# A minibinder for a limpet peptidase C51 domain

Let's begin with a tryptophan. It sat near the start of the target chain, offering a broad aromatic ring at one end of a mostly helical site. Our target was a peptidase C51 domain-containing protein from Patellogastropoda, and our binder had 73 residues. Nothing here was tested at the bench: structures and effects on binding alike were computed.

The target: MGWGKKLKIQFSGEDGWGSAISQNMSQLYTMLQKKPVTGDMIASIAESYIGSEDWSIASSSGPGPGTYKAHLFIEDVIDQAGGSVPKKWLGIGGPISIEEWANPESPFLVDDENWKRVTKPKEGDVVTDGKHIGFITGYRTTTHPGKKKIKQDNWGFKPGQSIDKFIIWRYVN

The starting binder: MEEELRKLFKKLFYAMAEKDGVSPEEAKEDVDELSNEMVGQLMELVKQGKLTEKGAETFARYFLVKNLKALKQ

Predicted structure:
């Protein structure tokens, strides 16, 4: 039996591949649309972008080349998961910057019912050391925009960095 | 958008081929066929109004990450 046929059986059985896939995807999509945004979903979406250069300083995406885009990665992942980040000026001023995420007393976050500051990290939490920002995606593991691409580091934003003093925010809706 | 979805599914299927001891060269035709089939199914749901384009990408990314993690178990 060829490898492709074995794989089709693994996902849907011999004769039901296309139909079973369609039914499973529709059901899963319906569940995701109706369920609260979860940290697992946020973390999974963030990790799916590892290697992407869309948020690099050189990228022509968003505000264009030469712009800091790490906070836009946070917005894009949360939006894709079905949530929202705080916005300035009733949305006109765009998503809050790393300066606000790094401020434990930020009125944008403190007054936003969707976000709660936490002290124990969980997958999907937004974490920042004041200069870098990203998502917790595993035990002592962050997924975040690096200079060139989305990357994953243990213990913070570079190898061996402790996350104990970081500011952590959790999406709670 | 279809090309990005195809890349995500190819990434998963090549990882599955590697786990099964199938070289990328041996797997290529099957990976292409399966990826096109998966993308086609997602795009049909979008056409029927049962899924948004954003939702299709979200599902594909979630599906990729969950299945890649399952391969390591």
């Amino acid at each position: 039996m060829g490898w492709g046929k074995k794989l089709k059986i693994q996902f849907s059985g011999e004769d039901g591949w296309g139909s079973a896939i369609s039914q499973n995807m529709s059901q899963l999509y319906t569940m995701l649309q109706k369920k609260p945004v979860t940290g697992d979903m946020i973390a999974s979406i963030a990790e799916s972008y590892i290697g992407s250069e869309d948020w690099s300083i050189a990228s022509s995406s968003g505000p264009g080349p030469g712009t800091y885009k790490a906070h836009l990665f946070i917005e894009d992942v949360i939006d894709q998961a079905g949530g929202s980040v705080p916005k300035k000026w009733l949305g006109i001023g765009g998503p809050i910057s790393i300066e606000e995420w790094a401020n434990p007393e930020s009125p944008f976050l403190v007054d936003d019912e969707n976000w709660k500051r936490v002290t124990k990290p969980k997958e999907g939490d937004v974490v920042t050391d004041g200069k870098h920002i990203g998502f917790i995606t595993g035990y002592r593991t962050t997924t975040h925009p690096g200079k060139k691409k989305i990357k994953q580091d243990n213990w913070g934003f570079k190898p061996g960095q402790s996350i104990d003093k970081f500011i952590i925010w959790r999406y709670v809706n | 958008m279809e090309e990005e979805l195809r890349k995500l599914f190819k990434k998963l299927f090549y990882a599955m081929a590697e786990k099964d001891g199938v070289s990328p060269e041996e797997a290529k035709e099957d990976v292409d066929e399966l990826s096109n089939e998966m993308v086609g199914q997602l795009m049909e749901l979008v056409k029927q109004g049962k899924l948004t384009e954003k939702g299709a990408e979200t599902f594909a990314r979630y599906f990729l990450v969950k299945n890649l993690k399952a391969l390591k178990q």

That tryptophan, W3, lay among binder residues from helices 1 and 2 and the loop between them. Helix 3 reached across to the target's D40, S48 and Y49. In each round, a script changed the working design, the best binder so far, and the result was compared with it.

## Helices 2 and 3

Round 1 made E44N and G55Q, where neither old residue had a lasting contact with the target. The pair was predicted to be helpful and entered the working design. N44 stayed clear, while Q55 grazed target L32 and Q33. That added reach may have mattered, but the changes were not tested separately.

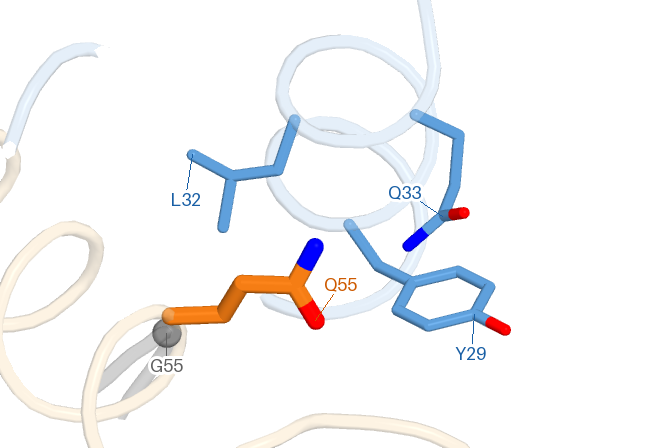
G55Q near target Y29, L32 and Q33, with the old side chain gray, the new one orange and target residues blue. In every panel, a dashed line is a polar contact in that particular model; the description keeps to bonds found in a majority of the models.

Round 2 combined A27Y, K54H and Y62W. A27 had rested on target W3, and K54 had hydrogen-bonded to the backbone of target D79. Y62 had lain against target L28, M31, M41 and S44, hydrogen-bonding to D40. The prediction was very harmful, and we set the changes aside. The binder could no longer be placed reliably; larger rings at 27 or 62 may have crowded the interface.

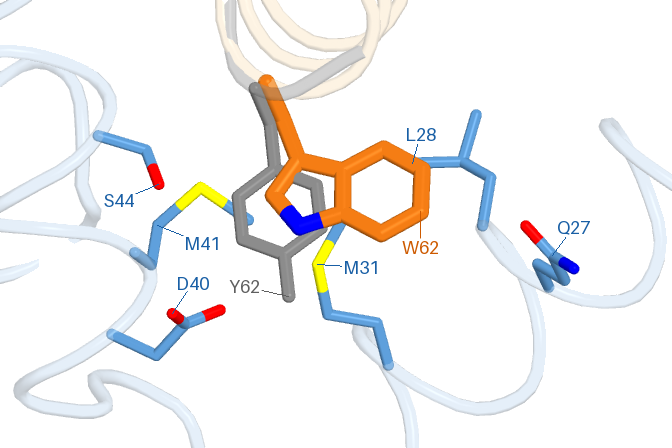
Y62W among target L28, M31, D40, M41 and S44.

In round 3 came D30P and L42I. D30 had touched target W3 and G4, hydrogen-bonding to the G4 backbone, and L42 had met target M25. These were predicted to be harmless, but without a gain they were not kept. Both new residues held the same neighbors, so the lost hydrogen bond seemed dispensable.

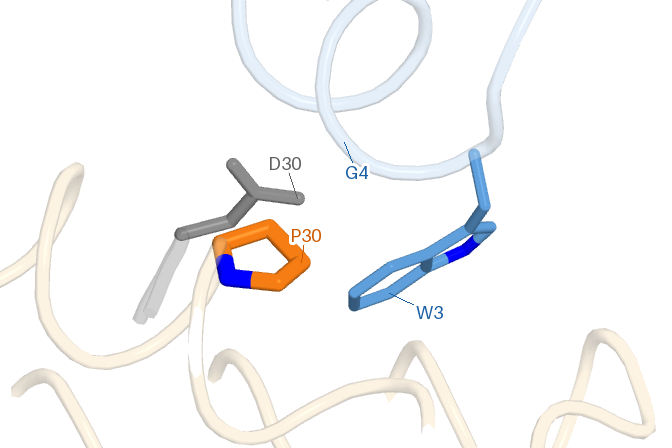
D30P beside target W3 and G4.

Round 4 tried R61A. The arginine had lain along target S48 and Y49, hydrogen-bonding to both side chains and the S48 backbone. This change alone was predicted to be severely harmful, and R61 stayed. No dependable binding arrangement emerged, presumably because alanine lacks arginine's reach and side-chain hydrogen-bond donors.

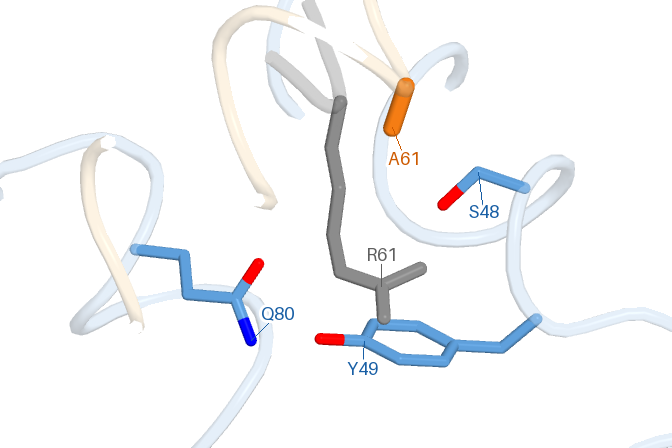
R61A near target S48, Y49 and Q80.

## The hydrophobic face

Round 5 paired M38L with F63L. M38 had contacted target I21 and M25, and F63 target L28. We dropped the pair, which was predicted to be harmful. L38 met target W17 and I21, while L63 lost touch with the target. Leucine may have been too short at 63, though either change could have been responsible.

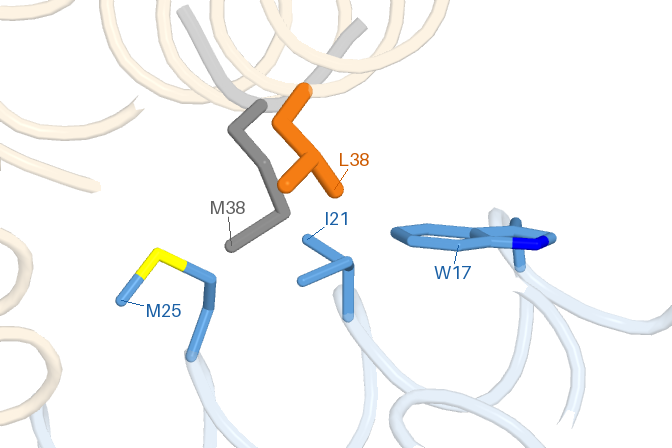
M38L near target W17, I21 and M25.

Round 6 introduced A17P, where alanine had sat against target W3. It came out harmless in the prediction and was not adopted. Proline only brushed W3, which also lost contacts with binder D20, A27 and V31. New contacts from M16 to target Q10 and from N67 to target F11 may have compensated.

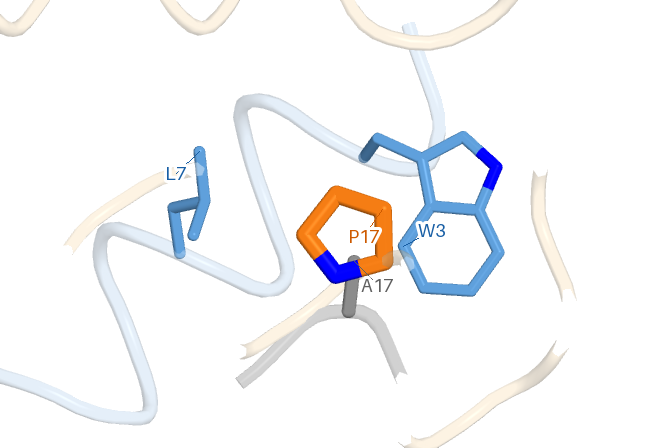
A17P beside target W3 and L7.

## Helix 3 and its polar partners

Round 7 made K54R, Y62F and K66T. K54 had touched target D79 and Q80, Y62 had hydrogen-bonded to target D40 from among hydrophobic neighbors, and K66 had formed a salt bridge with D40. The trio was predicted to be very harmful and was discarded. The binder's position became uncertain. Removing both the hydroxyl and the charge that served D40 was a plausible cause, although K54R could have contributed.

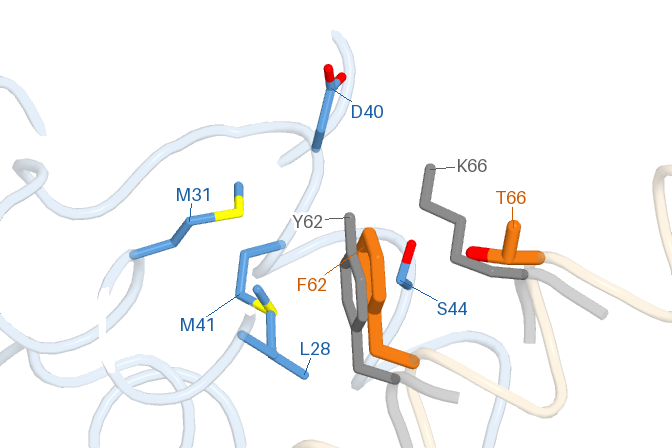
Y62F and K66T near target M31, D40, M41 and S44.

Round 8 tested T58G. Threonine had pressed against target L32 and I45 and hydrogen-bonded to the Q80 backbone. Predicted to be highly helpful, the change joined the working design. Glycine only skimmed the target, but binder E57 gained a hydrogen bond to target Y49 and contact with Q80, and Q55 reached target G82. Removing a branched side chain probably let the helix settle better, despite losses such as K54's bond to target D79.

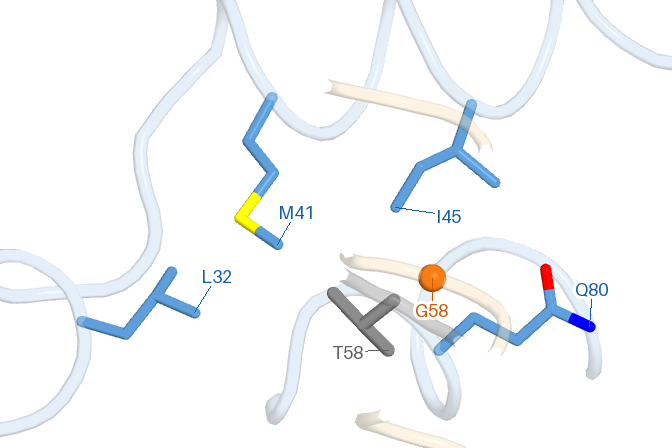
T58G near target L32, M41, I45 and Q80.

## Across the binding face

Round 9 brought M16K, Q48E and F59A. M16 had lain on target L7 and F11, Q48 had no regular partner, and F59 had met target L28 and L32. Together they were predicted to be helpful, and all were carried forward. K16 kept methionine's contacts and hydrogen-bonded to target Q10, as suits a long hydrocarbon stem with a polar tip. E48 stayed free, and A59 grazed target L28 and M31. No single change could claim the credit.

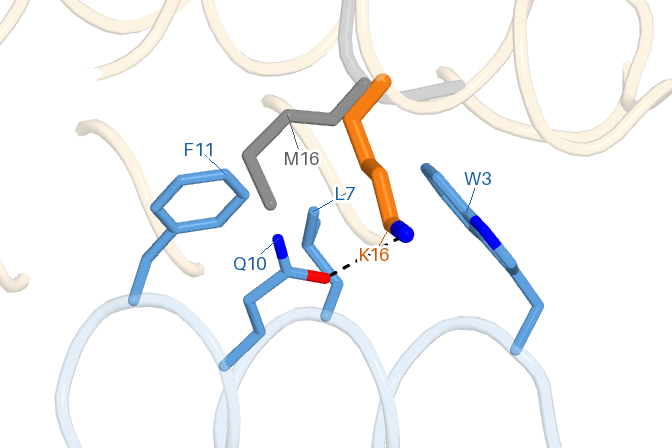
M16K beside target L7, Q10 and F11.

Round 10 applied E4K and Q41M to residues with no persistent contacts. The predicted effect was neutral, so neither was kept. Binder M41 reached target M25, but the binder moved, and its L12 and F63 lost target F11, perhaps cancelling any gain.

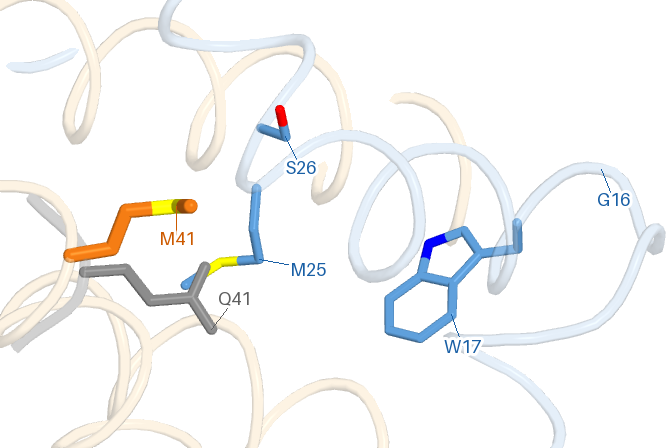
Q41M near target W17, M25 and S26.

For round 11, the changes were E37G, L45H and L51I. E37 had brushed target K8, L45 had been free, and L51 had brushed target L32. They were predicted to be harmless and left the working design unaltered. G37 lost contact, H45 met target Y29, and I51 sat more firmly on L32. These peripheral contacts apparently counted for little overall.

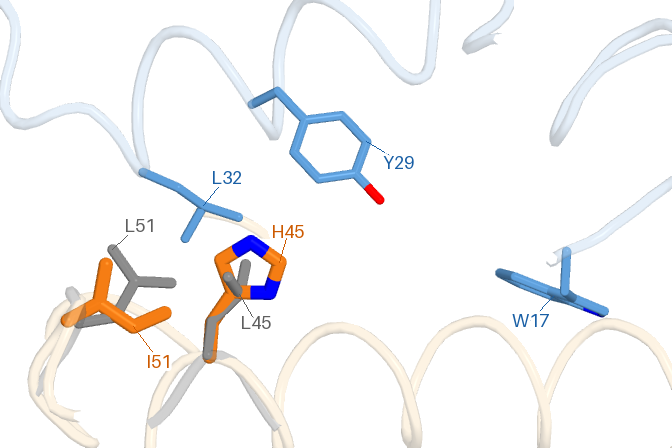
L45H and L51I near target W17, Y29 and L32.

Round 12 made F13D and F63Q. F13 had covered target L7 and F11, and F63 target F11, M25 and L28. This pair was predicted to be harmful and was rejected. The binder slid, with D13 meeting target W3 and Q63 touching target Q27 and hydrogen-bonding to N24. Polar side chains probably covered the hydrophobic patch poorly.

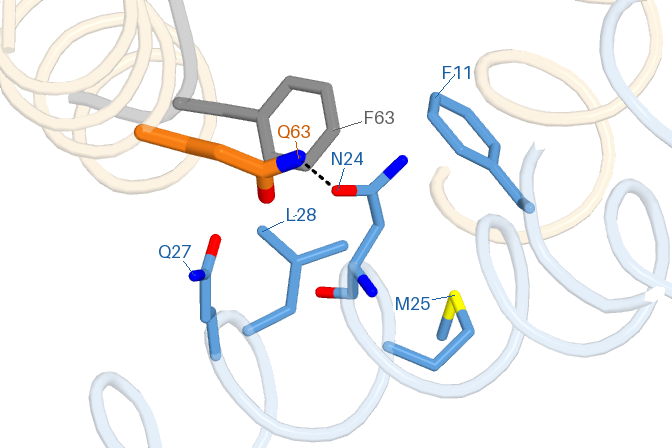
F63Q among target F11, N24, M25 and L28.

Round 13 grouped E4K, K19H and S35A, all at positions without stable target contacts. Harmless was the prediction, and we moved on without them. The new residues also stayed unengaged, which likely explained the unchanged result.

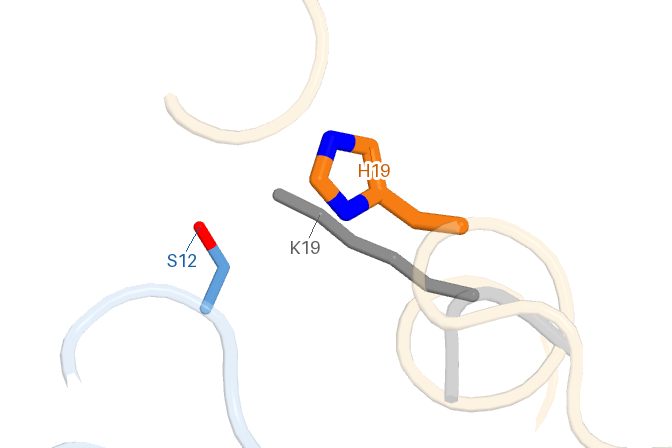
K19H near target S12.

## The middle of helix 3

Round 14 restored starting residues through Q55G, G58T and A59F. Q55, G58 and A59 had only lightly touched the target, around G82, I45 and L28 respectively. The reversal was predicted to be very harmful, and we did not keep it. G55 lost contact, T58 regained its bond to target Q80, and F59 met target M25 and L28. Meanwhile, binder K54 lost a salt bridge to target D76, and E57 lost Q80. As in round 8, bulk here seemed to hinder the helix's fit.

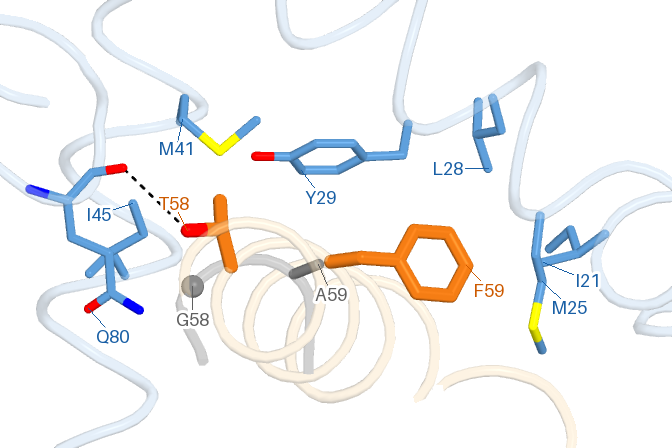
A59F and G58T near target M25, L28, I45 and Q80.

Round 15 tested Y62K alone. The tyrosine had touched target Q27, M41 and S44 and hydrogen-bonded to D40. The change was predicted to be strongly harmful, so Y62 remained. No trustworthy placement was found. Lysine could in principle pair with D40, suggesting that the ring mattered too; tyrosine's exact shape and hydroxyl would also fit rounds 2 and 7.

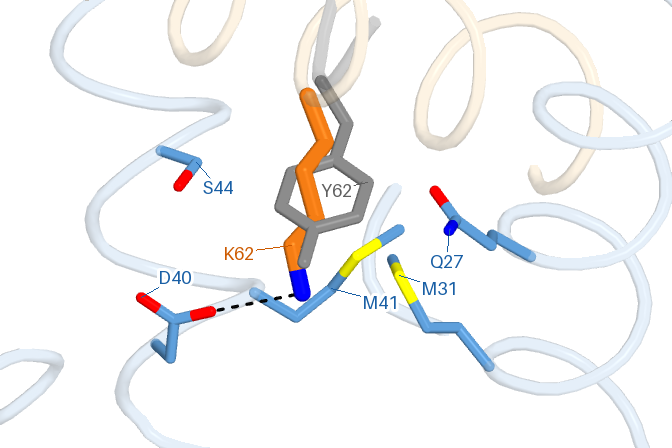
Y62K near target Q27, D40, M41 and S44.

## The binder's other surfaces

Round 16 isolated E4K, whose glutamate had no regular target partner. It was predicted to be harmless and was not retained. Lysine found no partner either, probably being too distant for its charge to matter.

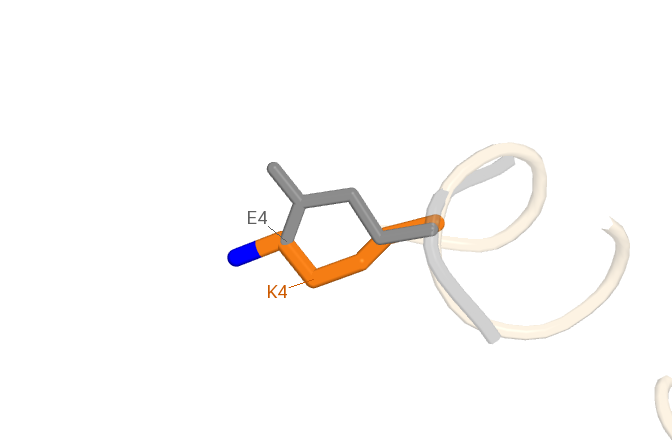
E4K, with no target residue close enough to draw.

Round 17 tried V39A, where valine had not engaged the target. This too was predicted to be harmless, and the working design stood. Alanine likewise stayed out of the interface.

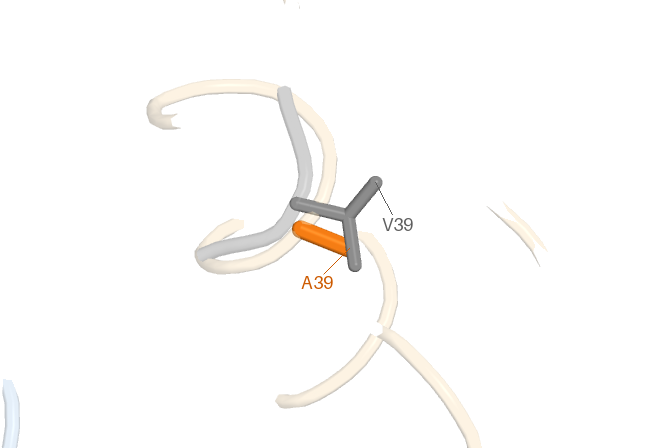
V39A, with no target residue near enough to show.

## What this target wants

The best design came from round 9 and carried M16K, E44N, Q48E, G55Q, T58G and F59A. It was predicted to bind far better than the start, with a confidently modelled interface.

Its sequence: MEEELRKLFKKLFYAKAEKDGVSPEEAKEDVDELSNEMVGQLMNLVKEGKLTEKQAEGAARYFLVKNLKALKQ

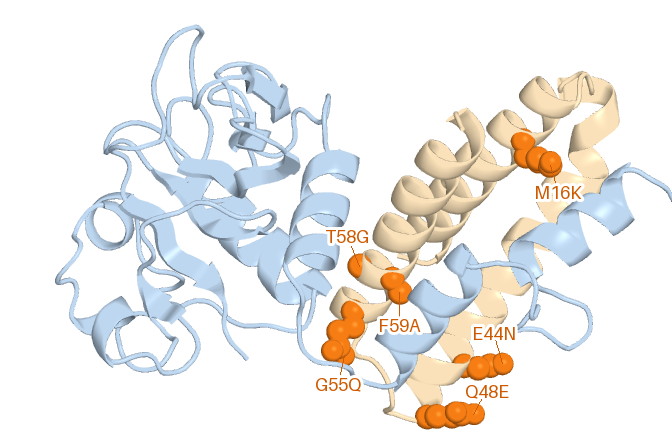
The final complex, with the target pale blue, the binder pale orange and side chains that differ from the start as orange spheres.

The predictions favored an arginine at binder position 61 for target S48 and Y49, and a tyrosine at 62 for target D40 and M41. Replacing either, even alone, was very costly. They also favored glycine at 58, alongside Q55 and A59, with binder K54, K66 and K69 forming salt bridges to target D76, D40 and E47.

On the hydrophobic side, they favored keeping F13 and F63 around target F11, with K16 reaching target Q10, although those changes were only tested in combination. Target W3 stayed enclosed but tolerated some rearrangement. By these predictions, avoid bulk at 58 and 59 together, avoid polar replacements for both phenylalanines, and expect little from extra contacts at the rim.